Mutational analysis of a nanobody against an Oceanispirochaeta RNA-binding protein

The target is an RNA-binding protein from Oceanispirochaeta, or possibly one domain of it. The site spans helical surfaces and an adjoining strand and loops, where hydrophobic side chains lie beside acidic and polar ones. The binder is a 126-residue nanobody. All structures and binding outcomes here are computed predictions, and none has been measured experimentally.

Target sequence: MMNMSLLWKGVCSMSETTVQDVYLGNLSYDISDEDLYEILEQFGPVTDVNHIQKKGIAYVKFAQEEDAEMAIKSLEGVPFLGRKLIMDWAKPKKMSTRK

Starting nanobody sequence: QVQLVESGGGLVQPGGSLRLSCAASGSSISNKPMGWYRQAPGKQRELVAHILHKYLTLYADSVKGRFTISRDNAKNTVYLQMNSLKPEDTAVYYCNEVAKGYAGYGRPEPRPGDSWGQGTQVTVSS

Residues are numbered sequentially along each chain, without an antibody numbering scheme. In the starting model, CDR2 supplies most of the contacts. Binder L52 rests on target Q42 and F43, and binder H53 hydrogen-bonds to target D35. Binder Y55, L56 and L58 cover a largely hydrophobic patch that includes target I39, L75, V78, F80 and L81. In CDR1, P33 meets target Q42, and in CDR3, R107 forms a salt bridge with target D67. Each round mutates the baseline, meaning the best design so far, and is compared with it.

In round 1, introducing H53M and R107M into the binder decreases its predicted affinity for the target. In the baseline, H53 lies against target D35, E38 and I39, while R107 pairs with target D67. The variant cannot be placed reliably on the target. Methionine can reproduce neither the hydrogen bond to D35 nor the salt bridge, which may explain the loss, although the two effects cannot be separated.

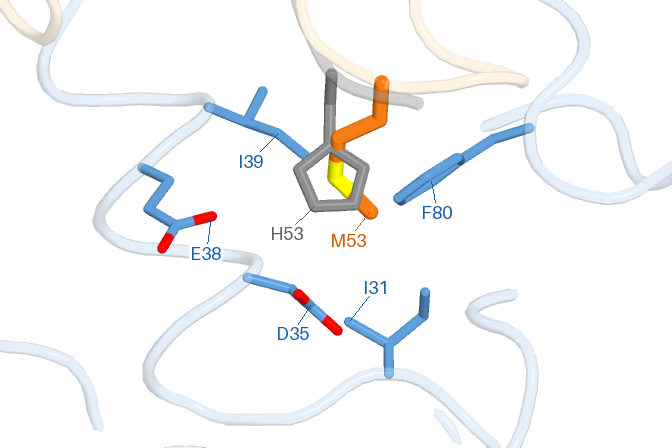
H53M, laid onto the earlier design's pose, with the old side chain in gray, the new one in orange and target residues including D35, E38 and I39 in blue. Only one of the repeated predictions is pictured each time, with dashes for its possible hydrogen bonds; the description keeps to bonds found in a majority of the models.

The main point about L52I, in round 2, is that it strengthens the modelled interaction. Leucine at this CDR2 position contacts target Q42 and F43, whereas isoleucine contacts I39 and F43. The side chain keeps its size and hydrophobicity but branches closer to the backbone, a shape that may fit this helical surface better. L52I is carried forward.

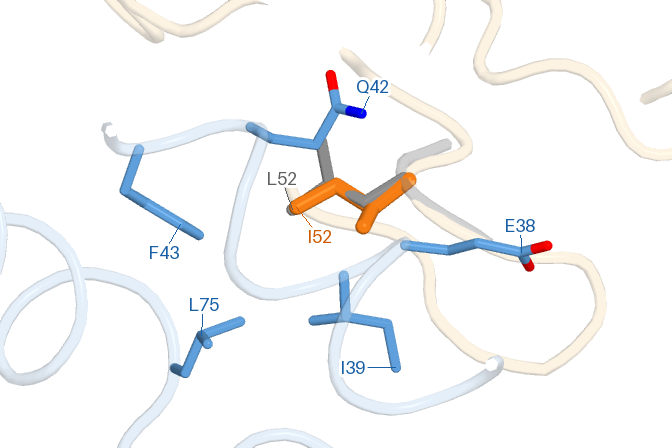
L52I among target E38, I39, Q42, F43 and L75.

Were the binder to take on H50F, as in round 3, the expected result would be a loss in binding strength. H50, in CDR2, only grazes target Q42, and the phenylalanine variant has no dependable binding pose. So light a contact does little to explain the result. Histidine's smaller size or polarity may matter to the nanobody's own local structure.

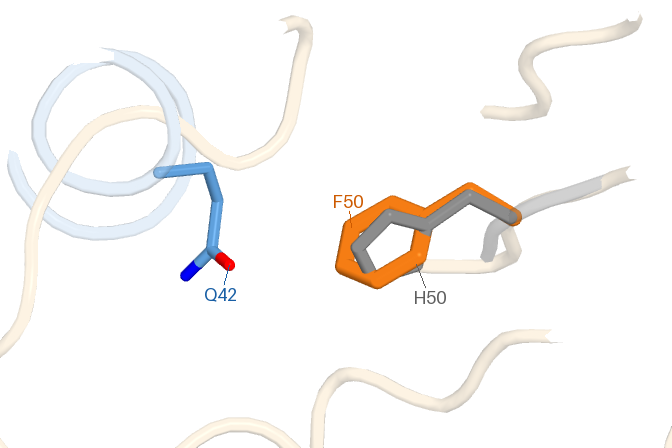
H50F beside target Q42, with the variant laid onto the earlier design's pose.

If we introduce H50Y instead, in round 4, we see looser predicted binding. Tyrosine makes no persistent contact with the target. In CDR3, a backbone hydrogen bond to target Q42 passes from binder Y105 to Y102, suggesting an indirect effect on that loop. Both larger rings fare worse than histidine, with or without a hydroxyl, and H50 stays.

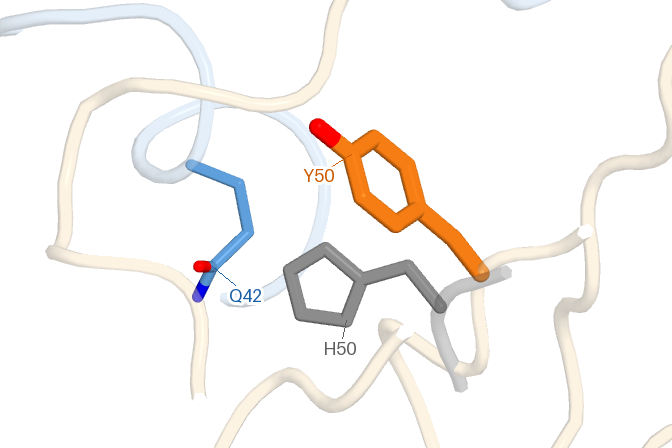
H50Y beside target Q42.

With Y55P in place in round 5, the target is predicted to be engaged far less well than by the baseline. Binder Y55 lies against target F80 and L81, and the proline variant has no well-defined placement. Proline removes an aromatic surface suited to those hydrophobic residues and also restricts the CDR2 backbone, either of which could contribute.

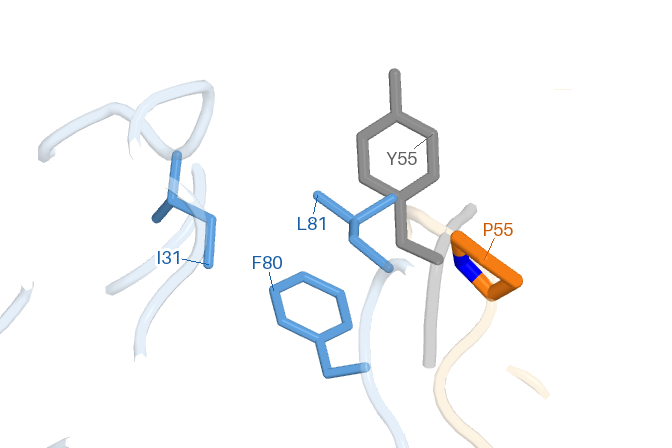
Y55P near target I31, F80 and L81.

In round 6, I52Y leaves the nanobody a much weaker binder in the prediction. Isoleucine fits against target I39 and F43, while the tyrosine variant yields no trustworthy contacts. A long aromatic side chain with a polar tip is plausibly too large for a space that accepts leucine and isoleucine.

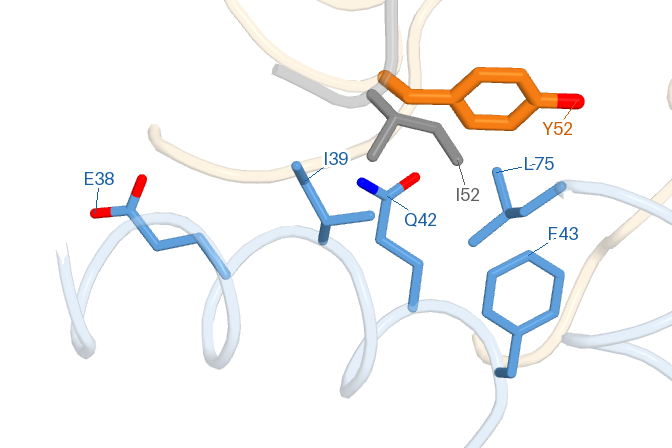
I52Y among target E38, I39, Q42, F43 and L75.

Introducing I52W and Y55W together in round 7 decreases the computed affinity. The baseline residues contact target I39 and F43, and F80 and L81, respectively, but the position of the double mutant is uncertain. Tryptophan offers ample hydrophobic surface, so crowding within CDR2 is a reasonable inference. Neither mutation is tested alone.

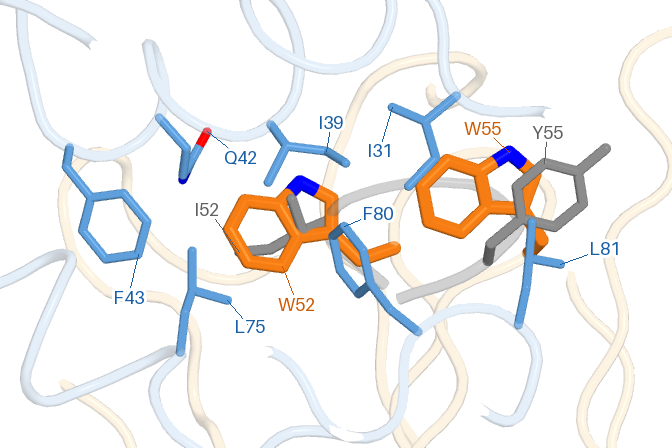
I52W and Y55W with target residues including I39, F43, F80 and L81.

The finding for L56W with Y102R, in round 8, is that the pair greatly weakens the predicted interaction. Binder L56 sits amid target I39, L75, V78 and F80, whereas Y102 in CDR3 only brushes target E41. No reliable pose emerges for the variant. Tryptophan may overfill the leucine's space, and any attraction between arginine and E41 seems insufficient to compensate, but either mutation could be responsible.

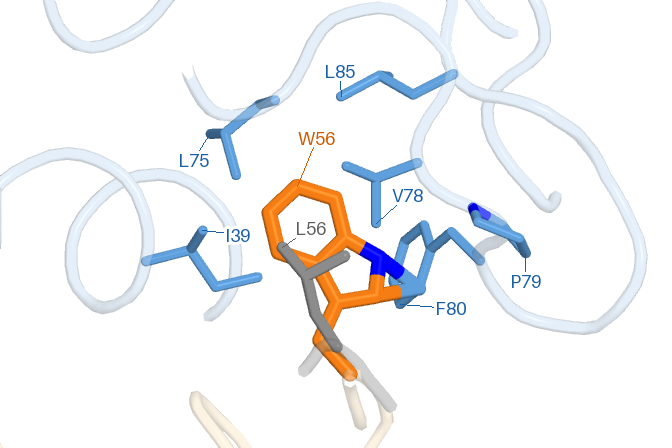
L56W with target residues including I39, L75, V78 and F80.

Were the binder to adopt H53D and Y55V, as in round 9, the result would be a large loss of predicted binding. The variant cannot be positioned with confidence. Aspartate replaces the hydrogen-bond partner of target D35 with a negative charge that would probably be repelled by both D35 and E38. Valine, meanwhile, offers less surface than tyrosine to target F80 and L81.

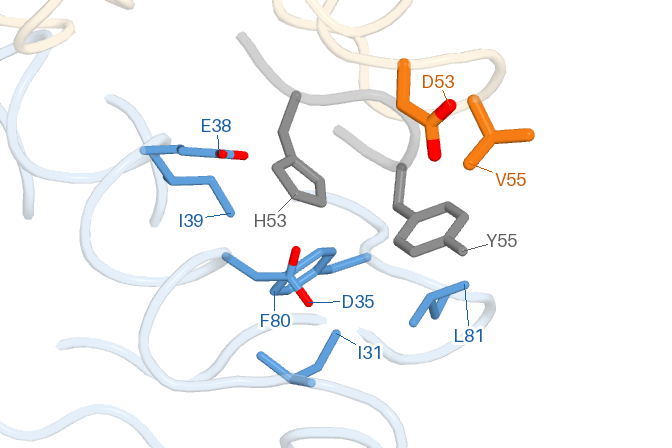
H53D and Y55V, laid onto the earlier design's pose, near target D35, E38, I39, F80 and L81.

If we introduce I52R in round 10, we see much looser binding in the model. The isoleucine contacts with target I39 and F43 give way to an uncertain pose. Although the target has acidic residues nearby, this position faces hydrophobic ones, where a long, charged side chain is probably costly to bury. Every variant with a larger residue at position 52 has fallen below the baseline.

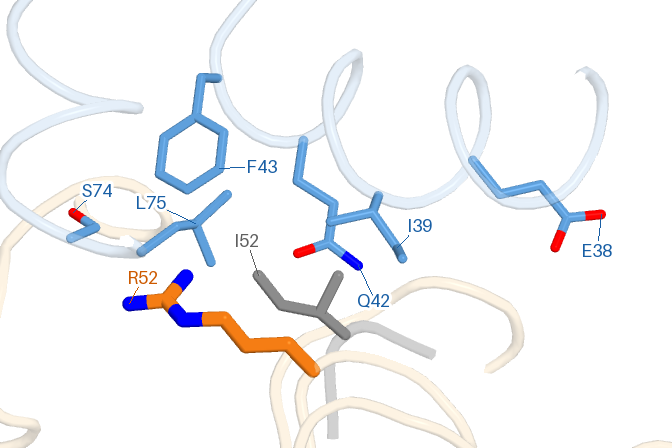
I52R with target residues including E38, I39, Q42 and F43.

With Y55V alone in round 11, predicted engagement of the target is worse than for the baseline. Valine keeps the contact with target L81 but loses F80, and binder L56 loses its contact with target L75. A new salt bridge between binder K54 and target D35 apparently does not make up for the reduced packing. The decline is smaller than in round 9, which suggests that H53D carries a penalty of its own there.

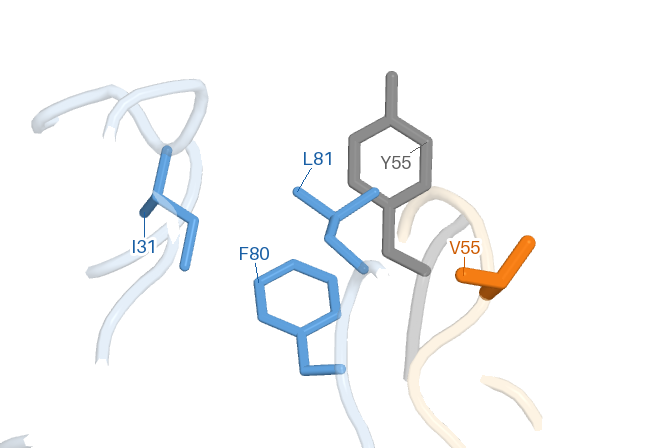
Y55V near target I31, F80 and L81.

In round 12, T57S and A99P make the nanobody a much stronger predicted binder. Position 57 in CDR2 only skims target V78, as either threonine or serine. In CDR3, A99 has no persistent target contact, and proline just reaches target Q42. The larger changes occur elsewhere: binder K100 gains a salt bridge with target E41, binder G101 gains a backbone-to-backbone hydrogen bond with target Q42, and binder L58 meets target F43.

In the same variant, binder H53 and L56 lose their packing against target E38 and L75, respectively, and binder Y105 loses its backbone hydrogen bond with Q42. Proline may hold CDR3 in a shape that presents the next two residues to the helix, but a contribution from serine cannot be excluded. Both mutations join L52I in the baseline.

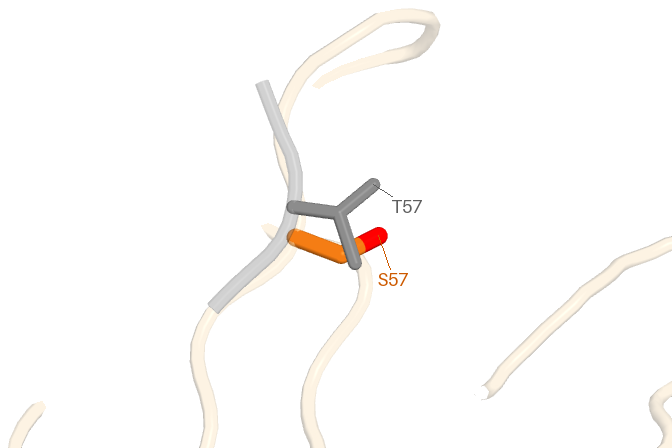
T57S, with no target residue close enough to be drawn.

Introducing Y105F in round 13 increases the predicted affinity. This CDR3 tyrosine lightly touches target M70, and phenylalanine lightly touches both M70 and S74. Elsewhere, binder H53 loses its hydrogen bond to target D35, and binder L58 loses contact with target F43. Removing the hydroxyl may suit the nonpolar M70, but the contacts do not clearly explain the gain. Y105F is carried forward.

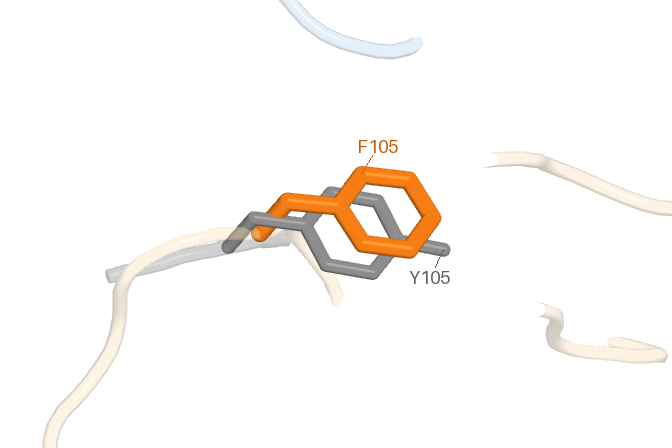
Y105F, with no target residue near enough to appear.

The main point about Y55H, in round 14, is that it leaves the modelled interaction about the same. Like tyrosine, histidine lies against target F80 and L81. Binder H53 also regains its hydrogen bond to target D35, and binder L58 picks up target S74. Taken with the valine and proline results, this suggests that a flat ring of moderate size matters more here than the tyrosine hydroxyl. The baseline retains Y55.

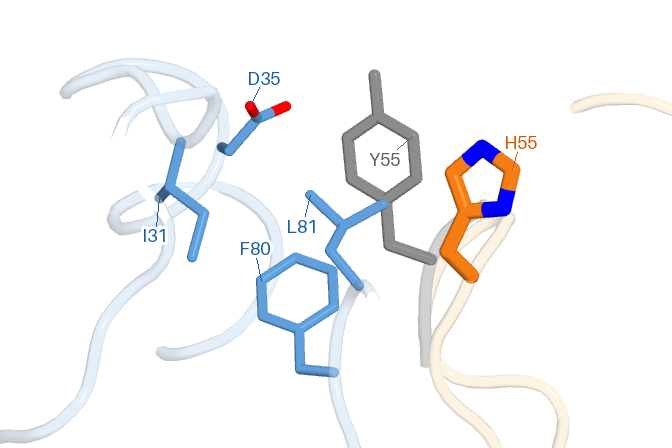
Y55H near target I31, D35, F80 and L81.

Were the binder to take on L58D and P99L, as in round 15, a large loss of binding would be expected. In the baseline, L58 rests on target L75 and V78, and P99 makes marginal contact with target Q42. The variant has no reliable placement. Aspartate would bring a charge to a hydrophobic patch, and leucine would release any backbone restraint supplied by proline, but their individual costs are unresolved.

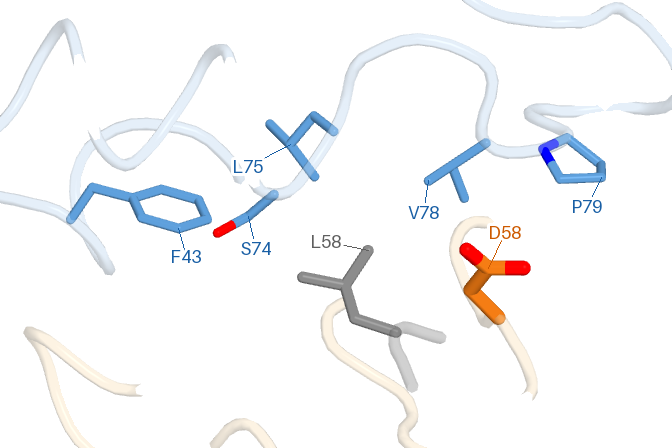
L58D with target F43, S74, L75, V78 and P79.

If we introduce S57P in round 16, we see looser computed binding. Serine's faint contact with target V78 disappears, while binder G101 gains a backbone hydrogen bond with target E41. These changes do not readily account for the decline. Position 57 lies between binder L56 and L58, so proline may strain the backbone that presents both leucines. S57 is retained.

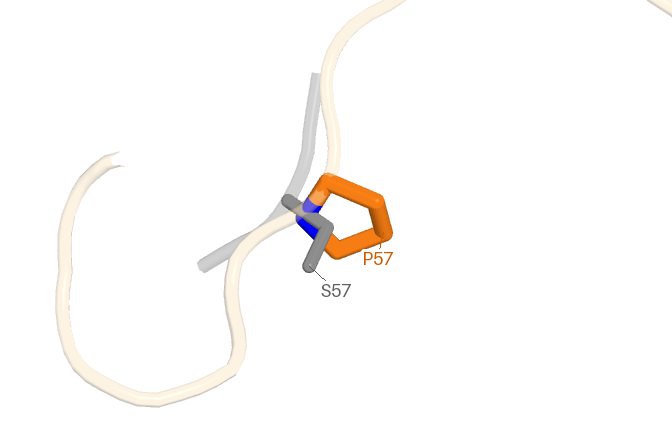
S57P, with no target residue within drawing range.

The best design overall is the one from round 13, which carries L52I, T57S, A99P and Y105F. It is predicted to bind far better than the starting nanobody, and its interface is modelled with confidence.

Final nanobody sequence: QVQLVESGGGLVQPGGSLRLSCAASGSSISNKPMGWYRQAPGKQRELVAHIIHKYLSLYADSVKGRFTISRDNAKNTVYLQMNSLKPEDTAVYYCNEVPKGYAGFGRPEPRPGDSWGQGTQVTVSS

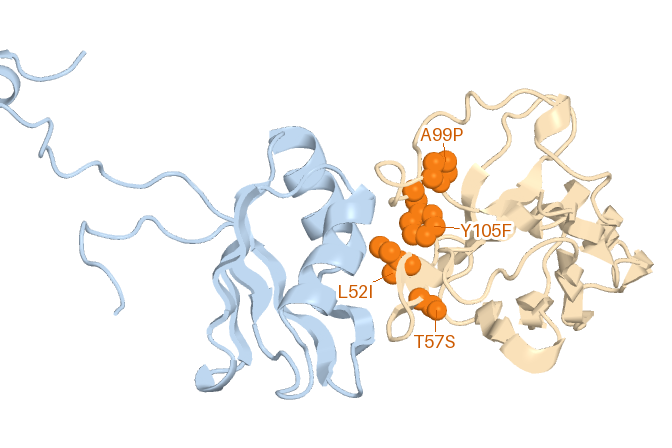
The whole final complex, with the target in pale blue, the binder in pale orange and the side chains that differ from the start as orange spheres.

Against this target, the predictions favor a CDR2 with closely fitting hydrophobic side chains. Isoleucine is the preferred residue of those tried at binder position 52, where it contacts target Q42 and F43 in the final model. Leucines at 56 and 58 cover target I39, L75, V78 and F80, and either tyrosine or histidine at 55 meets target F80 and L81. At the acidic edge of this patch, binder H53 supplies a hydrogen bond, to target D35 in several models and to E38 in the final one.

In CDR3, the predictions favor positive charges at K100 and R107, opposite target E41 and D67, and a loop shape that lets binder G101, Y102 and A103 form backbone hydrogen bonds with target Q42. They also favor phenylalanine at 105, and proline at 99 together with serine at 57 in CDR2. They argue against larger aromatic rings at binder position 50, bulky or charged residues at 52, valine or proline at 55, and proline at 57. On the weaker evidence of paired mutations, they also discourage aspartate at 53 or 58, tryptophan at 56, and replacing H53 and R107 with methionine.